Scientist: The target is the bacterial small ribosomal subunit protein uS9, or possibly one domain of it. The site spans several strands, nearby loops and part of a helix, and the binder is a nanobody.

Target sequence: MADRIYATGRRKESTARVWITPGTGEVSINGRNLEEYFDRETLRMQAMMPFDVTDTRGQFDVYATIAGGGIAGQAGALRHGIARALSDFDTDKMRPKLKAAGFLTRDPRMVERKKYGKHKARKSTQFSKR

Starting nanobody: EVQLLESGGGEVQPGGSLRLSCAASGFALGLVDMSWYRQAPGKQREWVSTITRRGSTEYAESVKGRFTISRDNAKNTLYLQMSSLRAEDTAVYYCATKIIHFRFGKEHEIEYWGQGTLVTVKP

Folding the sequences together gives this model.
């Protein structure tokens, strides 16, 4: 039975919703293939880096929808989403490599506000990533 | 693209042993569940054994204790070690898998089958 793993990725204003499954290396982004969606080789390489560090190039199919931000932010969002999905697919084998490469952490330029469960919302003057 | 190729079939005496191989190409065999099926002359195809991507194995009752499924992910090859063979084990043996493809924006689950290898256990 084939596994399907879902994850989200984020970079700046960009959000990627990503599904992966073991497959033949097919990629679909907003209904387009990888070369149609990212017309620059550097963006394509950046987005697919999680497969490089886990040595799994060509072994997974990717389905993604991406919204928001510019095309470079979208490549980063996709990278982040793919990394999180791979980590969930095989945590023992993949997560250490993905973590060491820094692909599991969101880019600090867009600081998440820590307001859940607080009595009073905090101001955005605390834009530090931990 | 995706291909499965069985080998190792042949004639064997009752009580004998054979090892079947299934060479996979176009996908990584260790990332999916892999199965053996068989079809005897005039009968419906029946499930024999499965190895999951995580390595758990399952067997049909008729072969439990006699057959062992295994794989070598580095060689991308599935195996079925058959022992204590009986006349009722005579069949064409197939390896099979299911793979999900993301094509035309849609998810499609496709079954892939090998062409089969014949095992004959002489009476």
């Amino acid at each position: 039975m084939a596994d399907r793993i879902y994850a989200t990725g984020r970079r700046k204003e960009s959000t990627a919703r990503v599904w992966i499954t073991p497959g033949t290396g097919e990629v679909s982004i907003n209904g387009r293939n990888l070369e149609e969606y990212f017309d620059r080789e550097t963006l394509r390489m950046q987005a697919m880096m999680p497969f490089d560090v886990t040595d799994t190039r060509g072994q997974f199919d990717v389905y993604a929808t991406i919204a928001g931000g510019g095309i470079a932010g979208q490549a980063g969002a996709l990278r982040h989403g793919i990394a999180r999905a791979l980590s969930d697919f095989d945590t023992d084998k993949m997560r250490p490599k993905l973590k060491a490469a820094g692909f599991l952490t969101r880019d600090p330029r867009m600081v998440e506000r820590k307001k859940y469960g607080k009595h009073k919302a905090r101001k955005s003057t605390q834009f530090s990533k931990r | 693209e995706v291909q499965l190729l069985e080998s190792g079939g042949g004639e064997v005496q009752p009580g004998g042993s054979l090892r079947l191989s299934c060479a996979a190409s176009g996908f990584a065999l260790g990332l999916v569940d892999m199965s053996w099926y068989r079809q005897a002359p005039g009968k419906q195809r029946e499930w024999v054994s499965t190895i999951t991507r995580r390595g758990s194995t399952e067997y049909a009752e008729s072969v439990k204790g006699r057959f062992t499924i295994s794989r070598d992910n580095a060689k991308n090859t599935l195996y079925l070690q058959m022992s204590s063979l009986r006349a009722e084990d005579t069949a064409v043996y197939y390896c099979a898998t299911k793979i999900i493809h993301f094509r035309f924006g849609k998810e499609h689950e496709i079954e892939y089958w090998g062409q089969g290898t014949l095992v004959t256990v002489k009476p």

Numbering runs sequentially along each chain, with no antibody scheme. What kind of evidence do we have?

Colleague: The structures and binding outcomes are all computed predictions, with no measured affinities behind them.

Scientist: The first mutant has A to Y at position 28, in the binder's CDR1 loop, where alanine rests against target Q59. Does that favour or disfavour binding?

Colleague: It is predicted to disfavour binding, so the starting design remains the running best. The mutant has no reliable placement on the target, which leaves its contacts unknown. A large ring may be hard to accommodate beside Q59.

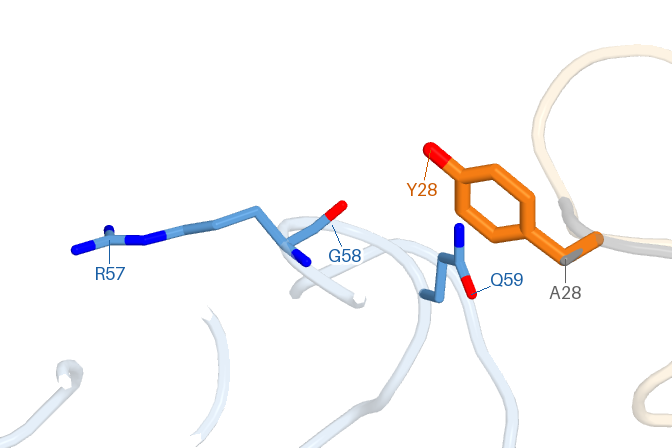
A to Y at position 28 is laid onto the earlier design's pose, with the old side chain gray, the new one orange and target R57, G58 and Q59 blue. The close-ups each come from a single predicted structure, whose polar contacts are dashed; the description keeps to bonds found in a majority of the models.

Scientist: Take F to A at position 102, in CDR3. The phenylalanine lies across target W19, I20, T21, D61, V62 and Y63. Better binder, worse or equivalent?

Colleague: A worse binder in the prediction, with no dependable bound arrangement. A methyl group probably cannot cover the strand surface that the ring covers.

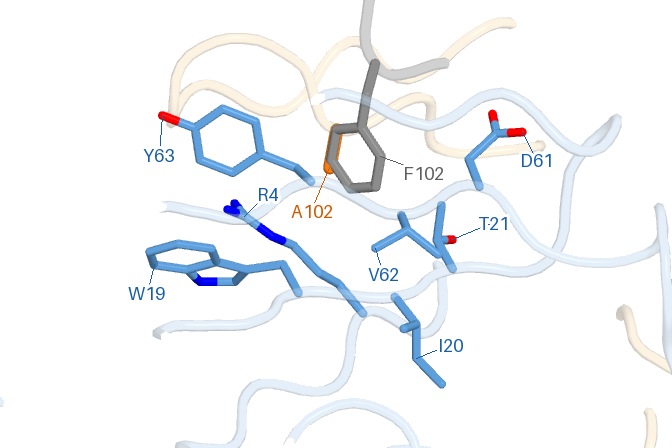
F to A at position 102 is shown with target W19, T21, D61 and Y63.

Scientist: Can I order D to R at position 33 with F to Y at position 102 without losing binding? D33, in CDR1, touches target M1 and hydrogen bonds to its backbone, while F102 covers the strands.

Colleague: No, predicted binding drops, and the mutant's position is uncertain. Reversing the charge could disturb the M1 contact, and the added hydroxyl could be costly to bury, but the effects cannot be separated.

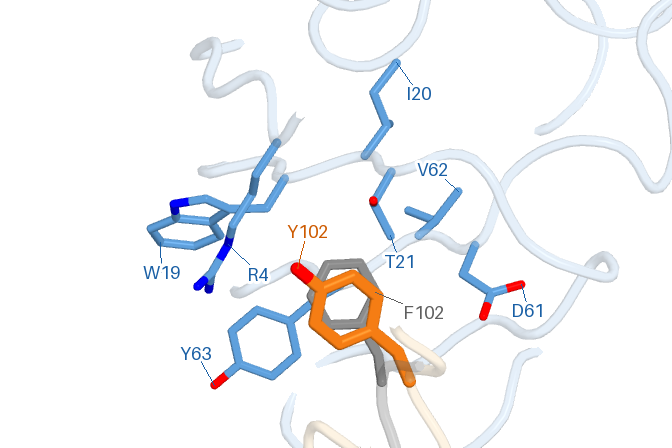
F to Y at position 102 is shown near target W19, I20, T21 and Y63.

Scientist: Binder G105, in CDR3, only grazes target S28 and Y63. Does G to Q at position 105 lose or gain affinity relative to the running best?

Colleague: It gains predicted affinity, and Q105 is carried forward. The glutamine lies against target Y63, so it plausibly supplies contact surface where glycine has no side chain to offer.

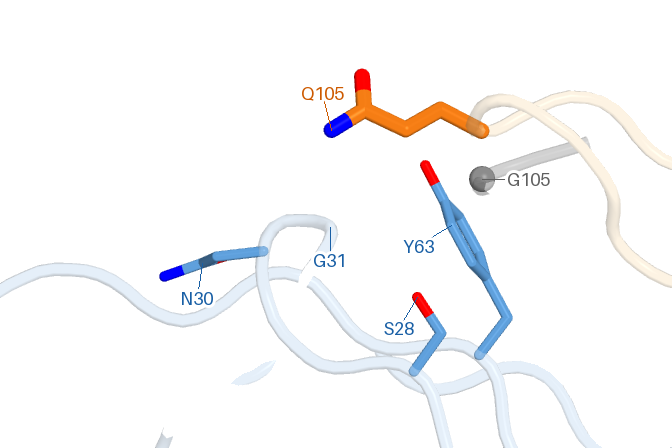
G to Q at position 105 is shown with target S28, N30, G31 and Y63.

Scientist: In CDR1, G26 just brushes target T24, while L31 nestles among target P22, Q59, F60 and F89. Does G to N at position 26 with L to F at position 31 hurt or help?

Colleague: The pair hurts modelled binding, and no trustworthy complex emerges. Phenylalanine may fit that largely nonpolar patch less well than leucine, or the loop may need glycine's backbone freedom.

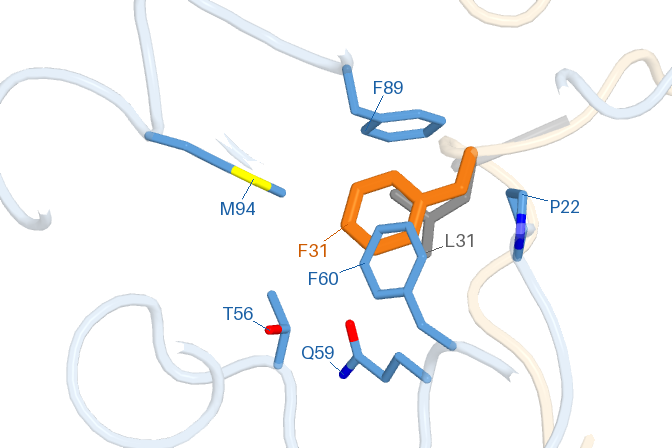
L to F at position 31 is shown among target P22, Q59, F60 and F89.

Scientist: In the running best, binder F102 meets target W19, T21, D61, V62 and Y63. Is F to W at position 102 favourable or unfavourable?

Colleague: It is predicted to be strongly unfavourable. The new contacts cannot be read reliably, but tryptophan's double ring may be too bulky here, despite keeping the aromatic character.

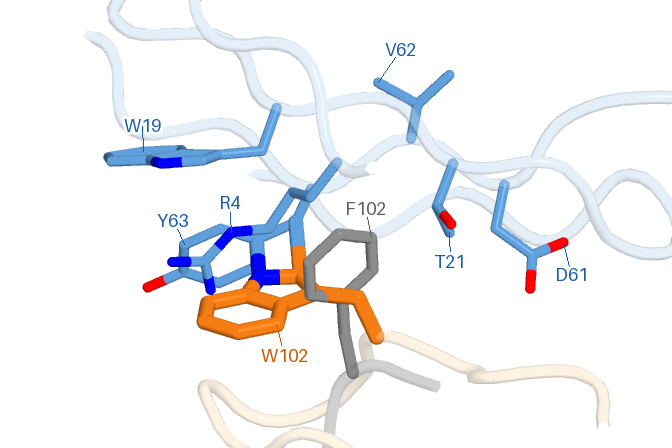
F to W at position 102 is shown beside target W19, T21, V62 and Y63.

Scientist: Evaluate G to K at position 26 together with F to Y at position 102. The glycine skims target T24, and the phenylalanine sits on the strands.

Colleague: A far worse binder by prediction, with no settled placement. Both mutants containing Y102 fall behind, which casts suspicion on the hydroxyl. Each carries a second substitution, though, and here the lysine could be responsible.

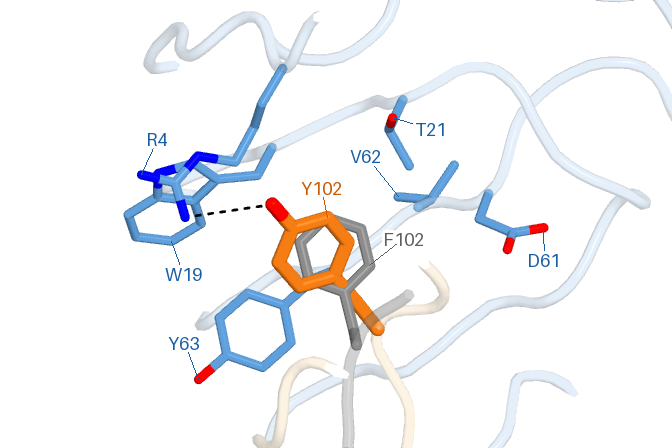
F to Y at position 102 is shown with target R4, W19, D61 and Y63.

Scientist: Could I order F to V at position 102 and expect to keep binding? It replaces the same ring over target W19 and Y63.

Colleague: No, binding is expected to drop sharply, and the bound geometry is unresolved. Valine is nonpolar but short and branched, which suggests that this position needs reach and shape as well as hydrophobicity.

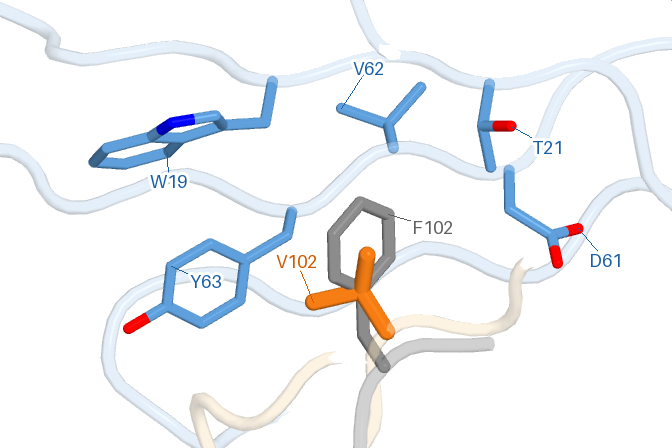
F to V at position 102 is shown against target W19, T21, D61, V62 and Y63.

Scientist: Binder I99, in CDR3, makes only glancing contact with target A2 and P22. Does I to T at position 99 gain or lose affinity?

Colleague: It loses computed affinity, and the mutant cannot be placed with confidence. Such faint contacts do not explain the loss. Perhaps a larger nonpolar side chain helps support the loop itself.

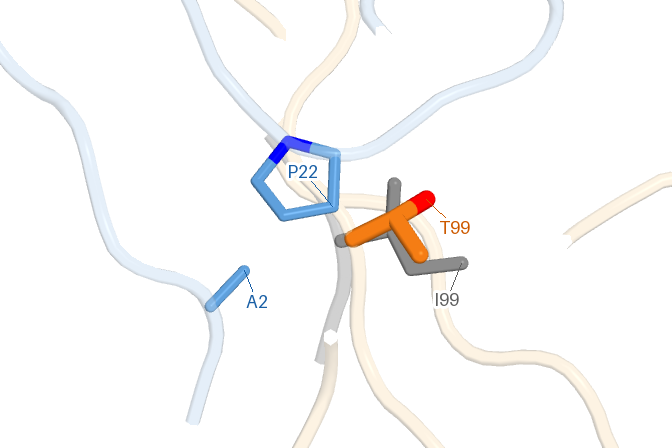
I to T at position 99 is shown with target A2 and P22.

Scientist: Next is G to S at position 26, near target T24, with R to Y at position 53. R53, in CDR2, lies against target D3 and F89, forming a salt bridge with D3 and a hydrogen bond to the F89 backbone. Does the pair help or hurt?

Colleague: It hurts predicted binding badly, leaving no credible pose. Tyrosine cannot form that salt bridge, which is a plausible cause, although the serine may contribute.

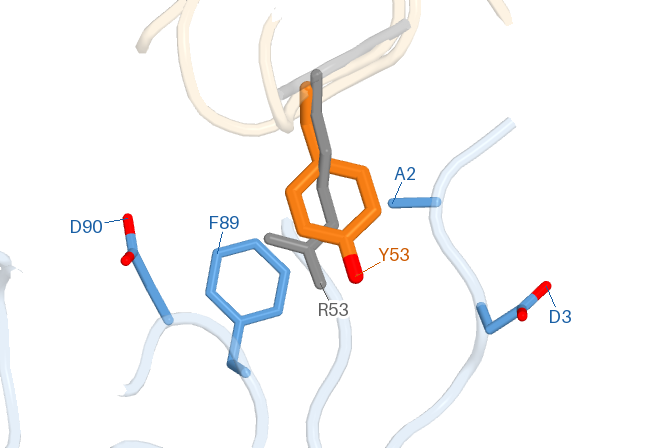
R to Y at position 53 is shown with target A2, D3, F89 and D90.

Scientist: In CDR3, I100 contacts target A2 and T21, and E107 leans on target R4 and forms a salt bridge with it. Does I to L at position 100 with E to Y at position 107 favour or disfavour binding?

Colleague: The pair favours binding in the prediction, and both substitutions join Q105 in the running best. L100 touches target R4 and makes a backbone hydrogen bond to target T21, while Y107 lies against R4. Binder F102 also shifts, gaining target S28 and losing W19 and T21. An aromatic ring can suit arginine's flat, charged end, but this mutant alone cannot assign the credit.

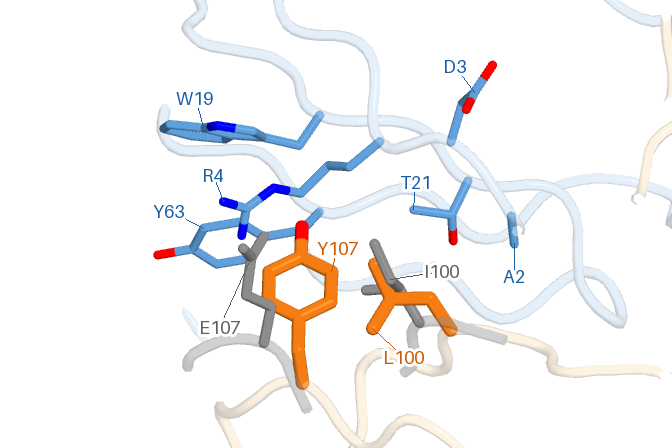
I to L at position 100 and E to Y at position 107 are shown with target A2, R4, W19 and T21.

Scientist: Consider Y to E at position 107, which replaces the ring against target R4 with the original glutamate and keeps L100. Better, worse or equivalent?

Colleague: A worse predicted binder, so Y107 stays. The salt bridge returns, and binder F102 trades target S28 for R4, T21 and D61. This isolates tyrosine as preferable to glutamate when L100 is present. A likely reason is that a salt bridge can yield little once both charges give up their water, whereas a ring buries more surface.

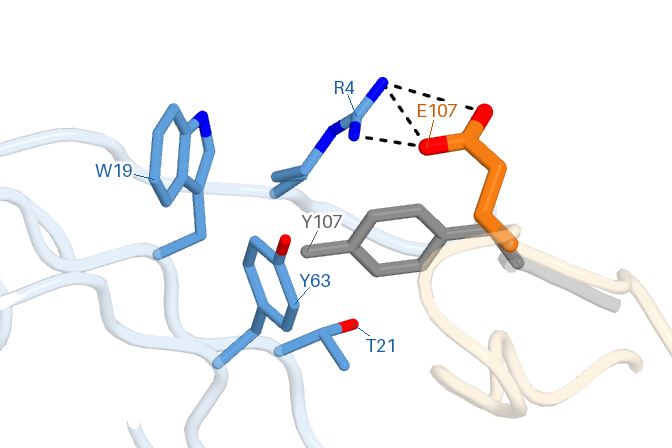
Y to E at position 107 is shown with target R4, W19, T21 and Y63.

Scientist: Can I order Y to P at position 107, at that same contact with target R4, without worrying about binding?

Colleague: No, expect a large drop in binding. Proline scarcely reaches R4, while binder F102 leaves target S28 for R4, W19 and I20. Losing the aromatic contact probably matters, and proline's constrained backbone may also distort CDR3.

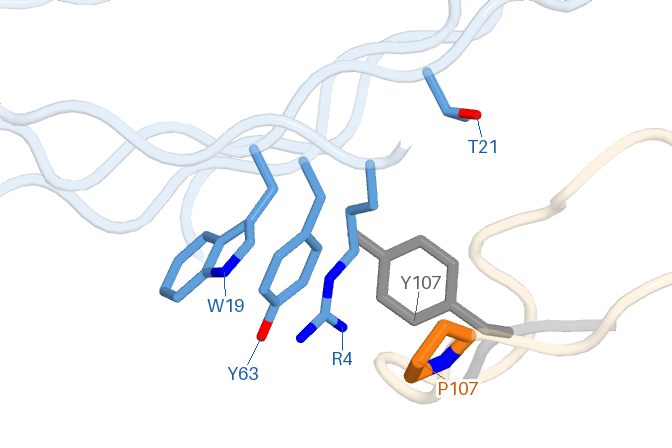
Y to P at position 107 is shown near target R4, W19, T21 and Y63.

Scientist: Binder V32, in CDR1, sits against target P22. Does affinity rise or fall with V to S at position 32?

Colleague: Predicted affinity falls steeply, and no reliable complex appears. A small polar serine is probably a poor replacement for valine against proline's nonpolar ring.

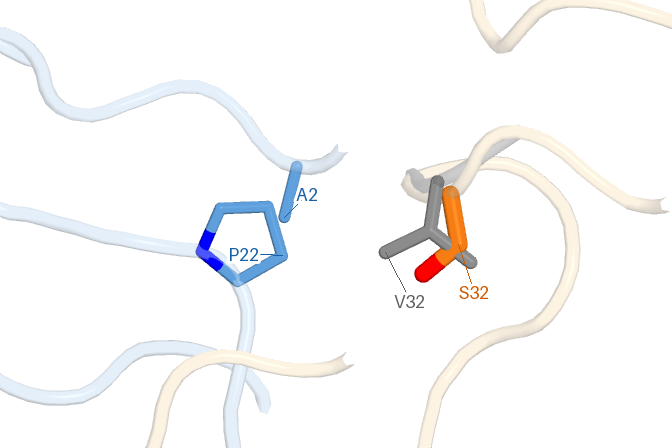
V to S at position 32 is laid onto the earlier design's pose beside target A2 and P22.

Scientist: Say whether D to M at position 33 with R to Y at position 53 hurts or helps. D33 hydrogen bonds to the backbone of target M1, and R53 engages target D3 and F89.

Colleague: It hurts greatly in the prediction, and the new contacts are uncertain. Both mutants containing Y53 do very poorly, consistent with a need for arginine's polar contacts, but neither changes that position alone.

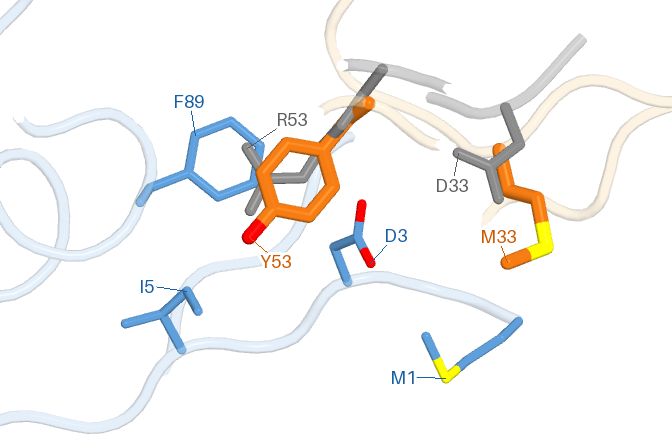
R to Y at position 53 and D to M at position 33 are shown with target M1, D3, I5 and F89.

Scientist: Binder I99 now lightly brushes target A2, P22 and G23. Does I to L at position 99 favour or disfavour binding?

Colleague: It favours modelled binding, and L99 enters the running best. Leucine only grazes P22, and binder F102 loses its contact with target S28, so the contacts do not explain the gain. The different branching might help CDR3 settle.

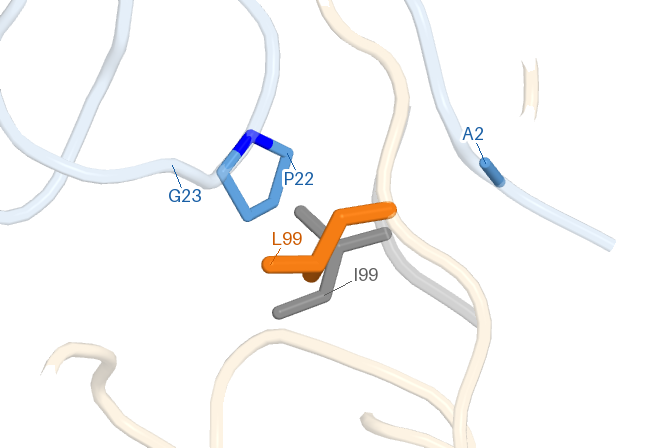
I to L at position 99 is shown with target A2, P22 and G23.

Scientist: How does F to I at position 102 compare, now that the phenylalanine's steady partner is target Y63?

Colleague: It makes a worse binder by prediction. Isoleucine still touches Y63, so the partner is unchanged. A flat aromatic ring may simply match that tyrosine better than a branched chain does.

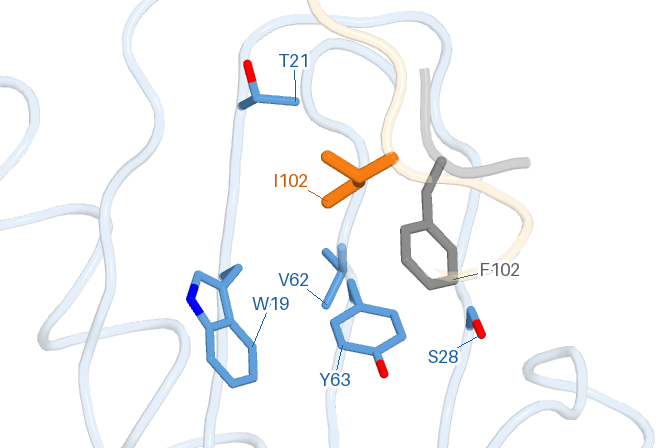
F to I at position 102 is shown with target W19, T21, S28 and Y63.

Scientist: Can I order A to W at position 28 with R to H at position 103 and keep binding? A28 touches target Q59, and R103, in CDR3, forms a salt bridge with target E26.

Colleague: No, predicted binding drops a long way. W28 still meets Q59, but H103 holds no consistent contact with the target. Histidine is shorter and mostly neutral, so the lost salt bridge may matter, as may tryptophan's bulk.

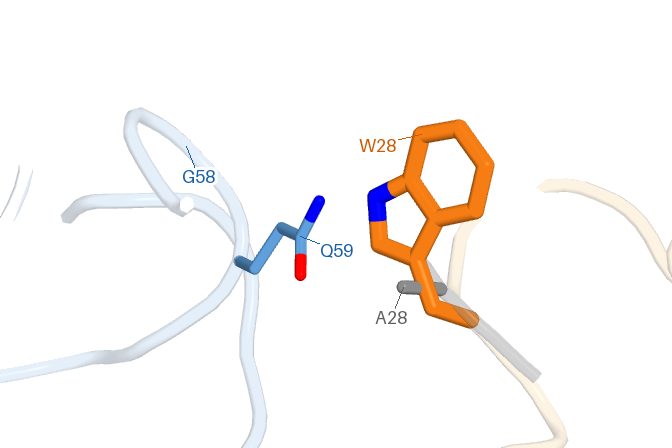
A to W at position 28 is shown with target G58 and Q59.

Scientist: Which design is best overall?

Colleague: The one with I to L at position 99, I to L at position 100, G to Q at position 105 and E to Y at position 107. It is predicted to bind far better than the start, and its interface is modelled with confidence.

Final sequence: EVQLLESGGGEVQPGGSLRLSCAASGFALGLVDMSWYRQAPGKQREWVSTITRRGSTEYAESVKGRFTISRDNAKNTLYLQMSSLRAEDTAVYYCATKLLHFRFQKYHEIEYWGQGTLVTVKP

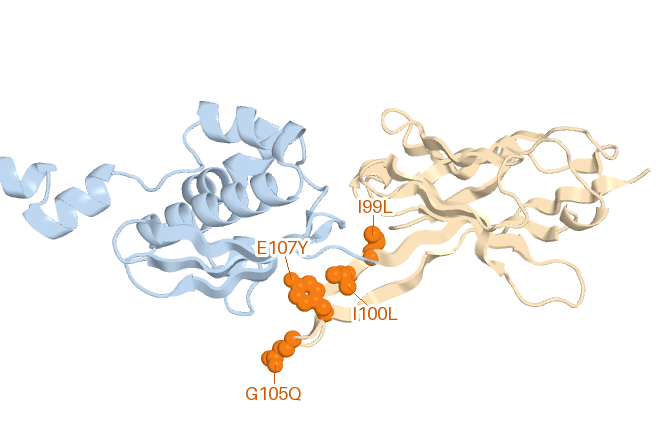
The whole final complex is shown with the target pale blue, the binder pale orange and the side chains that differ from the start as orange spheres.

Scientist: What does this target want from a binder?

Colleague: In CDR1, the predictions favour a small A28 beside target Q59, with nonpolar L31 and V32 around target P22 and the leucine also reaching F60 and F89. In CDR2, they favour keeping R53, whose positive charge pairs with target D3. Both it and binder R54 hydrogen bond to the backbone of target F89.

In CDR3, they favour phenylalanine at 102 against target Y63, tyrosine at 107 against target R4, and arginine at 103 opposite target E26. Binder L100 ends up against target A2 and T21, though its own benefit is unproven. L99 and Q105 each improve predicted binding without being among the final design's main contacts.

The predictions argue against swapping F102 for alanine, valine, isoleucine or tryptophan, and against large rings at 28, serine at 32, threonine at 99, and glutamate or proline at 107. Binder G26, L31, D33, R53 and R103 also look best left alone, though that advice rests on paired substitutions and is less certain.